Editing a nanobody against an mRNA interferase

The starting design was a 118-residue nanobody for which modelling found no reliable position on its target, an mRNA interferase from Bacillota. All structures and outcomes here were computed, and no affinity was measured.

Target sequence: MIENIVRGEIYIADLDPCIGSEQGGIRPVVIIQNNTGNRFSTTTIVAPITTKLGKAYLPTHLVINKRTGIYKKSMILLEQIRIIDKSRLLEKLSILEDQEIDLMDRSLRISVGLN

Starting nanobody: QVQLVEYGGGSVQAGGYLRLSCVASGSISSIIWNGWYRQAPGKERELVASILDGSNTQYADSVKGRFTISRDNAKNTVYLQMNSLKPEDTAVYYCAALGPYRGFASYWGQGTQVTVSS

Here is the predicted structure of the unmutated complex.
Amino acid sequence: MIENIVRGEIYIADLDPCIGSEQGGIRPVVIIQNNTGNRFSTTTIVAPITTKLGKAYLPTHLVINKRTGIYKKSMILLEQIRIIDKSRLLEKLSILEDQEIDLMDRSLRISVGLN
Amino acid sequence: QVQLVEYGGGSVQAGGYLRLSCVASGSISSIIWNGWYRQAPGKERELVASILDGSNTQYADSVKGRFTISRDNAKNTVYLQMNSLKPEDTAVYYCAALGPYRGFASYWGQGTQVTVSS
Repeated sequence: MIENIVRGEIYIADLDPCIGSEQGGIRPVVIIQNNTGNRFSTTTIVAPITTKLGKAYLPTHLVINKRTGIYKKSMILLEQIRIIDKSRLLEKLSILEDQEIDLMDRSLRISVGLN
Repeated sequence: QVQLVEYGGGSVQAGGYLRLSCVASGSISSIIWNGWYRQAPGKERELVASILDGSNTQYADSVKGRFTISRDNAKNTVYLQMNSLKPEDTAVYYCAALGPYRGFASYWGQGTQVTVSS
């Protein structure tokens, strides 16, 4: 089991099993849960990452540049947040920069209808 | 598209060894992560070993020190060397892979049976 996860870290996660239109499979996710929850809960909250940069842009999408562990320009889908058990986290892949976390926070407020 | 096929399963006595192979074909240049999972009857599948970028390895506590994952890029093959096998290692073993193609796609093999008798 992965321990000591931190908000803004990117992990490979096993999202199966899933139902219907839920995103499944093994894929990168970013940790979005606050760090008190990350320290003390058996669960965390994540958003998936894709390399499909599609033509339609949503304000809940955050584009990130390639870096160690992220081999192509990618997009975080902050409208597709999910609670997961920490055992679904397989390996740390990368981490967001502080400026990206600020942008993520703005996208998360939009995603959940906050000002 | 990536296809994965496992080889090397079989029956062995406790204390023995097996080497599993997972051969990849198709669009394999995009694979960044490989894992070996196992599933015993009536249990959930578990990750037993993984390798990131062909070098950074992780192991489940139950197999640490006994199993070794490795990747041969020239052969497009991931191996699981299983030493000091125990009856508790009996399971179907699956290889898995992740690549950035098609928005980050994951791939699974069909599985190979490993049986360890005491």

Residues are numbered sequentially along each chain, not by an antibody scheme. Each trial edited the working design, meaning the best nanobody so far, and its edits were kept only if they improved on it.

Trial 1. Applied to the working design, S50N/S106R was predicted to disfavor binding. Small serines in the binder's CDR2 and CDR3 loops gave way to an amide and a long, positively charged side chain. The nanobody had no dependable placement before or after, so contacts could not explain the decline.

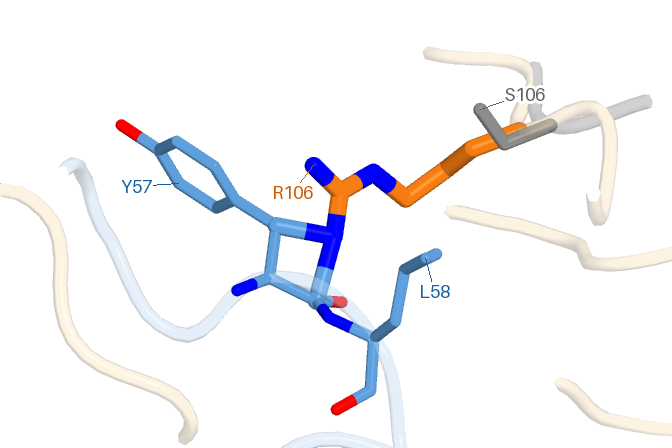
S106R near target Tyr57 and Leu58, with the old binder overlaid on the new pose, the old side chain gray, the new one orange and target residues blue. In every panel, a dashed line is a polar contact in that particular model; the text follows the consensus of the predictions, so the two can differ.

Trial 2. The I32V/L98E change hurt predicted binding. It shortened the binder's Ile32 in CDR1 by one carbon and replaced its hydrophobic Leu98 in CDR3 with an acid. Glutamate is costly to bury without a partner, but the pose was too uncertain to show whether that mattered.

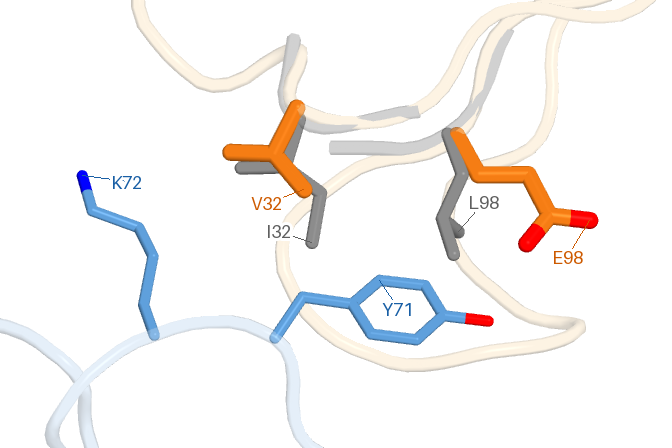
I32V/L98E near target Tyr71 and Lys72, with the old binder overlaid on the new pose.

Trial 3. G103I/F104V on the target was a probable impairment in the model. Two branched side chains replaced a flexible glycine and an aromatic ring in CDR3. Such residues restrict the shapes a loop can take, though no trustworthy interface emerged to link this to the result.

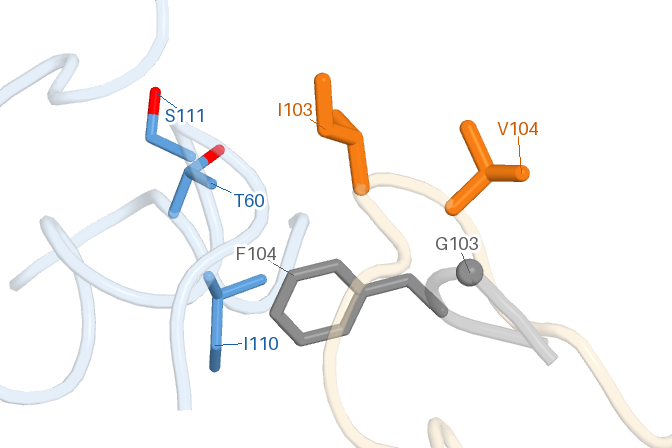
G103I/F104V near target Thr60, Ile110 and Ser111, with the old binder overlaid on the new pose.

Trial 4. With F104Y/S106Q, the binder's predicted affinity was lowered relative to the working design. Both edits were in CDR3, one adding a hydroxyl to a ring and the other lengthening a polar side chain. Despite the extra hydrogen-bonding groups, the nanobody remained unsettled.

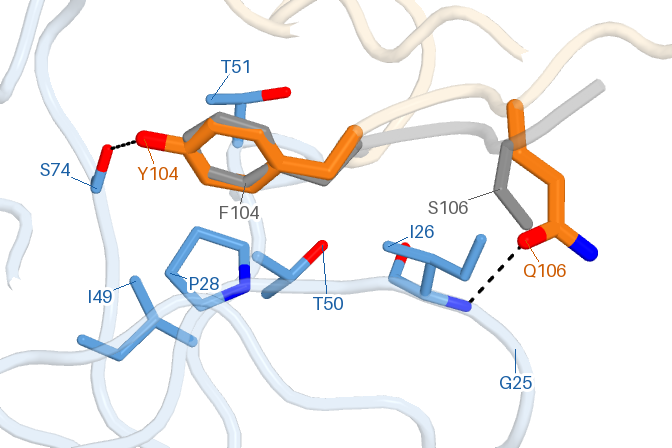
F104Y/S106Q with target residues including Ile26, Pro28, Ile49 and Thr51.

Trial 5. Modelling suggested that, upon I32L/L52F, the binder lost affinity. The CDR1 edit moved a branch point, while the CDR2 edit introduced a larger, flat side chain. Both positions stayed hydrophobic, and no reliable contacts accounted for the loss.

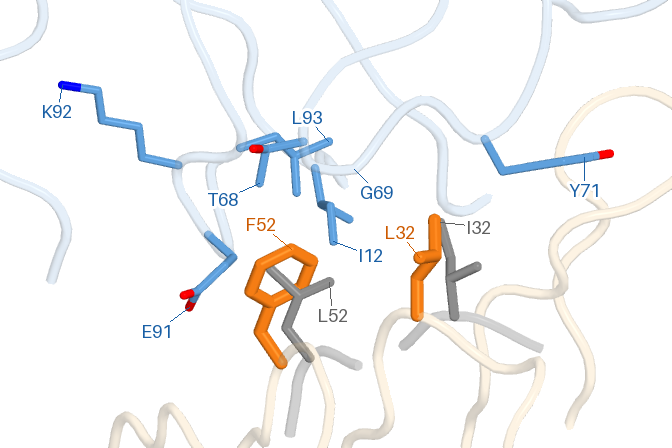
I32L/L52F with target residues including Ile12, Tyr71, Glu91 and Leu93.

Trial 6. Applied to the working design, N56D/F104V disfavored binding in the prediction. CDR2 gained a negative charge with little change in shape, and CDR3 lost its phenylalanine ring. Valine at 104 had now appeared in two unsuccessful pairs, neither of which had a clear pose or tested it alone.

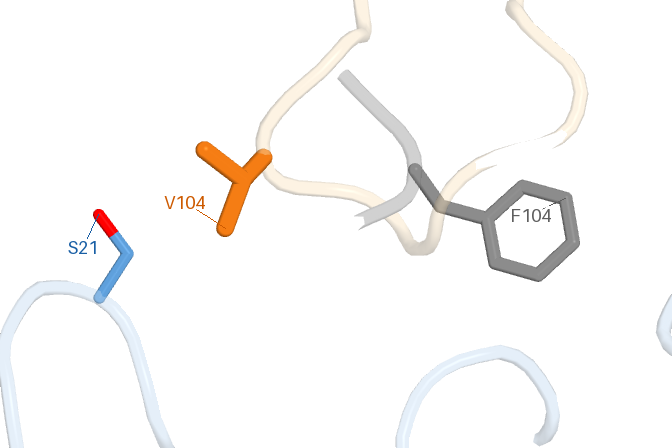
F104V near target Ser21, with the old binder overlaid on the new pose.

Trial 7. The D53T/P100I change was predicted to hurt binding. It removed an acid from CDR2 and a proline, whose ring constrains the backbone, from CDR3. With placement still in doubt, the effects of charge and loop shape could not be separated.

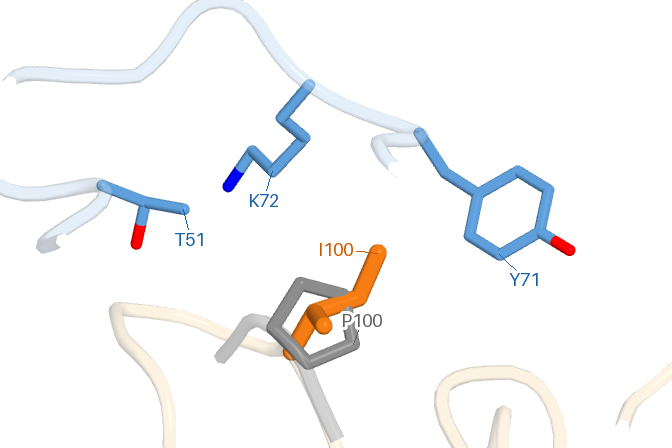
P100I with target Thr51, Tyr71 and Lys72.

Trial 8. L52T/S106G was computed to be a probable impairment. The binder's Leu52 became smaller and more polar, and its Ser106 lost its side chain altogether. That left less surface available for packing, although the model offered no firm contacts to compare.

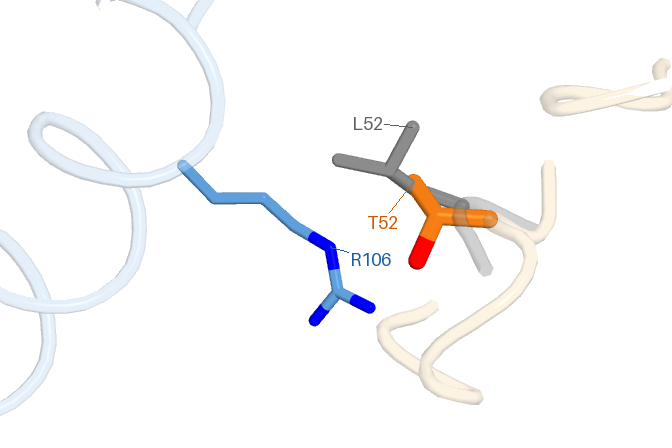
L52T near target Arg106, with the old binder overlaid on the new pose.

Trial 9. For I32S/L52F, the modelled affinity was lower than that of the working design. The CDR2 phenylalanine of trial 5 was now paired with a small polar residue in CDR1. Neither pairing gave the nanobody a definite seat.

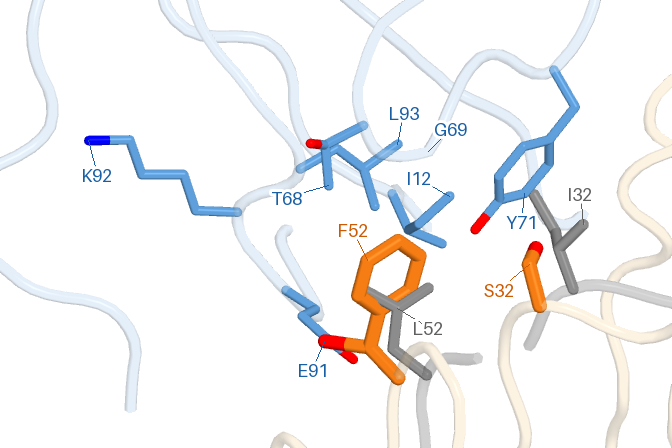
I32S/L52F with target residues including Ile12, Tyr71, Glu91 and Leu93.

Trial 10. Modelling suggested that P100V/G103L cost the binder affinity. Ordinary hydrophobic residues replaced the proline and glycine in CDR3, the two residue types with the most unusual backbone preferences. The loop may have changed shape, but the pose was too doubtful to tell.

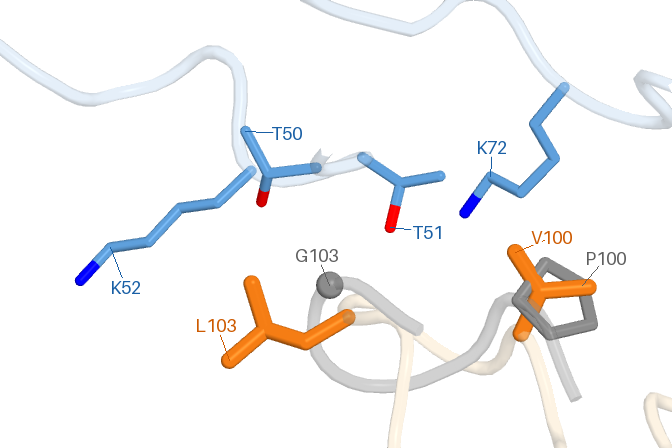
P100V/G103L with target Thr50, Thr51, Lys52 and Lys72.

Trial 11. Applied to the working design, W33T/R102N was expected to disfavor binding. CDR1 gave up a broad tryptophan ring and CDR3 a positive charge, each for a short polar side chain. No well-defined interface appeared to explain the drop.

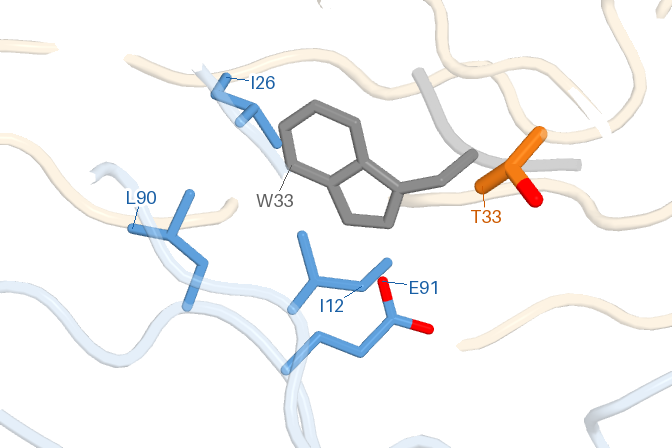
W33T with target Ile12, Ile26, Leu90 and Glu91.

Trial 12. The W33E/L98F change hurt binding in the model. This time an acid replaced the binder's Trp33, while an aromatic ring arrived at position 98 in CDR3. Shifting aromatic bulk from one loop to another left the placement unresolved.

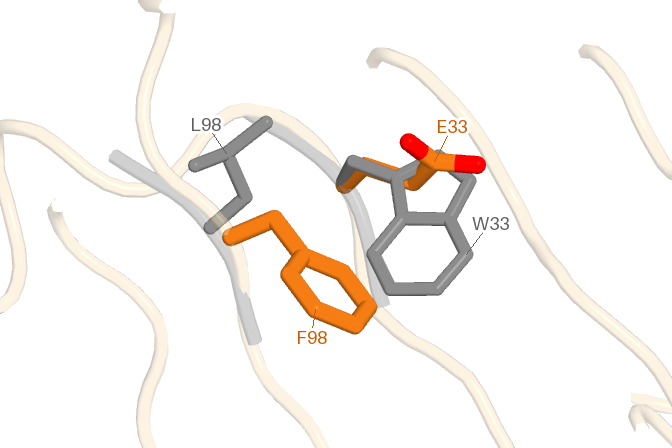
W33E/L98F with the old binder overlaid on the new pose and no target residue near enough to draw.

Trial 13. D53S/S106E on the target was a probable impairment, by prediction. An acid left CDR2 and another entered CDR3, preserving the net charge. Again there was no credible pose from which to read a cause.

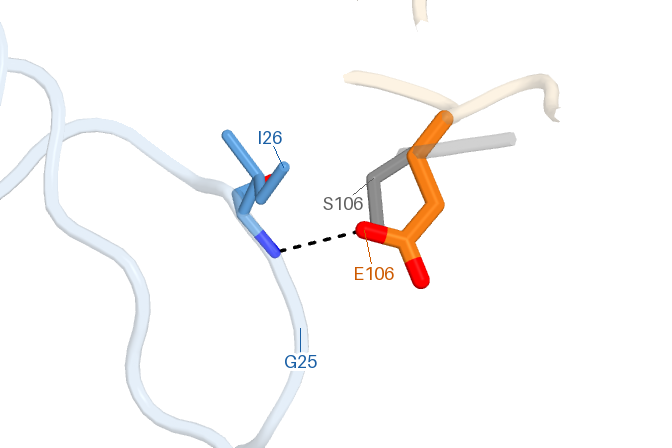
S106E with target Gly25 and Ile26.

Trial 14. With Q58K/F104Y, predicted affinity was raised greatly, and the pair entered the working design. The previously unplaced nanobody now had a defined interface. Its Lys58 in CDR2 packed against target Glu91 and formed a salt bridge with it, a charge pairing that glutamine cannot offer. Its Tyr104 in CDR3 lay against target Arg27, Pro28, Ile49, Thr50 and Thr51, with backbone hydrogen bonds to Arg27 and Thr51. The two contact points may have anchored the binder together. F104Y had not helped alongside S106Q, and Q58K was never tried alone, so the credit belonged to the pair.

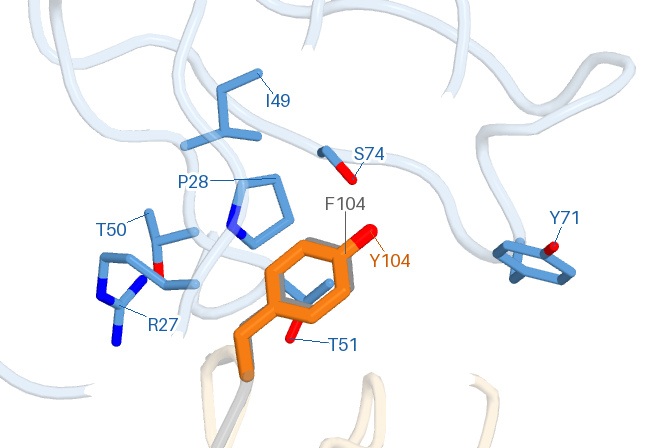
F104Y with target residues including Arg27, Pro28, Ile49, Thr50 and Thr51.

Trial 15. Modelling suggested that, upon G54S/G99S, the binder gained a great deal of affinity, and both edits were kept. Neither position, in CDR2 and CDR3 respectively, touched the target consistently before or after. The binder's Leu98 even lost its packing against target Arg27, so contacts did not explain the gain. Serine allows fewer backbone conformations than glycine, and one or both edits may have steadied a loop in a useful shape.

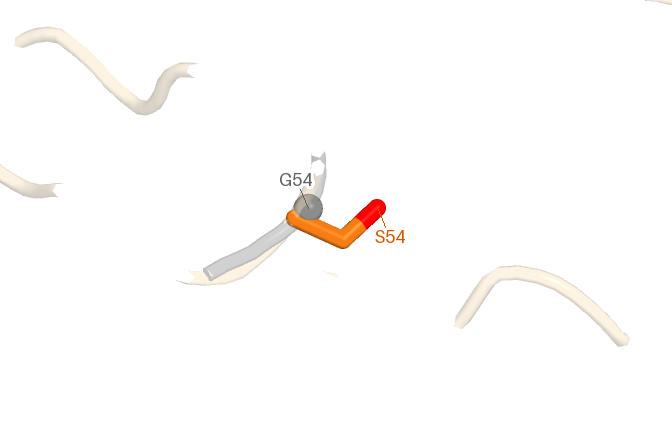
G54S, with no target residue near enough to draw.

Trial 16. Applied to the working design, Y101A/R102Y was predicted to favor binding, and it was carried forward. In CDR3, Tyr101 had packed against target Lys72, whereas Ala101 only grazed Lys72 and Thr51. The binder's residue 102 brushed target Thr51 and Lys52 both as arginine and as tyrosine, so no added packing explained the result. Removing a positive charge near the target's lysines might have helped. That remained a guess, since neither edit was isolated and losing the same charge had not rescued the pair in trial 11.

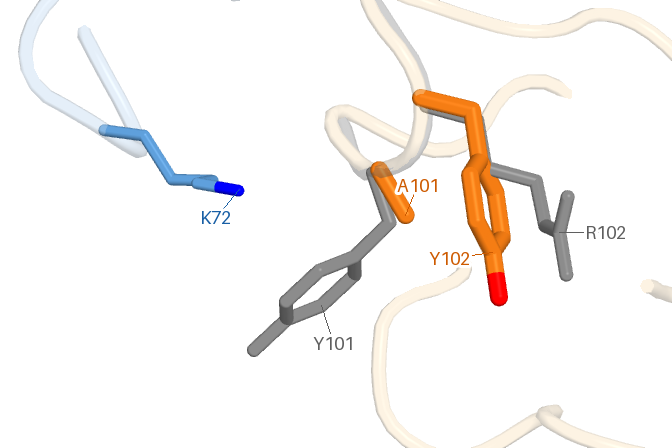
Y101A/R102Y with target Lys72.

Trial 17. The D53V/N56G change in CDR2 hurt predicted binding and was dropped. The binder's Asp53 had packed against target Tyr71 and hydrogen-bonded to it, while valine, which has no polar side-chain group, kept no lasting contact. Position 56 had none in either form. Elsewhere, binder Lys58 lost its salt bridge to target Glu91, and binder Pro100 lost its packing on Tyr71. The binder's Ser54 picked up a hydrogen bond to Tyr71, its Ser50 gained one to Glu91, and its Trp33 packed against Glu91. These new contacts apparently did not make up for the old ones.

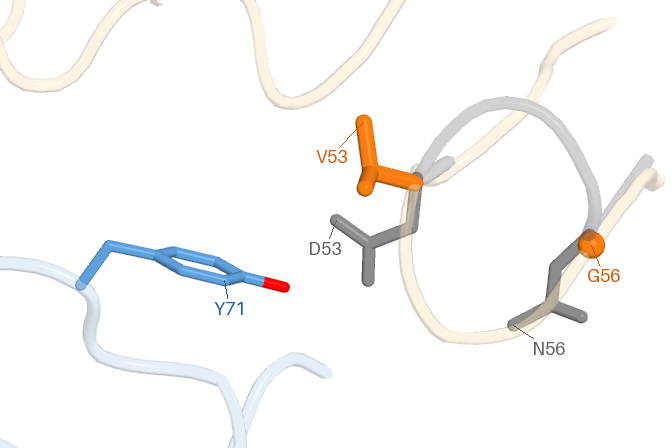
D53V/N56G with target Tyr71.

Trial 18. L98R/Y102F was a probable impairment, and a large one in the model, so it too was discarded. The binder's Leu98 had nestled against target Ile12, Ile26 and Arg27, while its Tyr102 had only skimmed Thr51 and Lys52. After the edits, the nanobody no longer had a reliable pose. Placing a positive charge beside two isoleucines and another arginine was a plausible cause, though the lost hydroxyl at 102 could also have contributed.

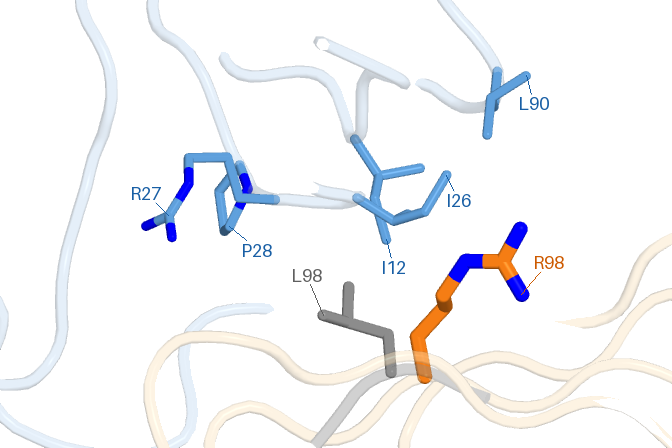
L98R with target Ile12, Ile26, Arg27, Pro28 and Leu90.

The best design overall came from trial 16 and carried G54S/Q58K/G99S/Y101A/R102Y/F104Y. It was predicted to bind far better than the start, through a confidently modelled interface.

Final nanobody: QVQLVEYGGGSVQAGGYLRLSCVASGSISSIIWNGWYRQAPGKERELVASILDSSNTKYADSVKGRFTISRDNAKNTVYLQMNSLKPEDTAVYYCAALSPAYGYASYWGQGTQVTVSS

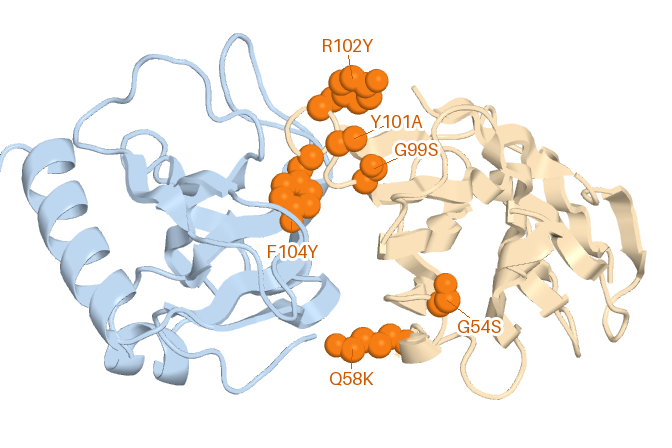
The whole final complex, with the target pale blue, the binder pale orange and side chains that differ from the start as orange spheres.

For this target, the predictions favored hydrophobic cover over the strand residues Ile12, Ile26 and Leu90. The binder's Trp33 reached all three, and its Leu98 covered both isoleucines and Arg27. The framework helped, with Tyr37 and Trp108 against target Ile26 and Leu47 against Leu90. Binder Leu52 packed on target Glu91 and Leu93, and binder Ile32 and Pro100 on Tyr71.

Around that patch, the predictions favored matched polar partners: binder Lys58 for target Glu91, framework Arg45 for target Asp14, and binder Asp53 as a hydrogen-bond partner for Tyr71. CDR3 supplied an aromatic Tyr104 against target Pro28 and Ile49, and a small Ser106 that hydrogen-bonded to the backbone of Ile26. Its Pro100, Gly103 and Tyr104 all made backbone hydrogen bonds with target Thr51, so loop shape probably mattered too. Serines at binder positions 54 and 99 were favored together, as were Ala101 and Tyr102, despite little direct contact.

Since every edit came in a pair, the warnings are tentative. The predictions argued against a charge at binder position 98, removing the ring at 33 or 104, replacing Asp53, and putting bulky hydrophobic residues in place of Pro100 or Gly103.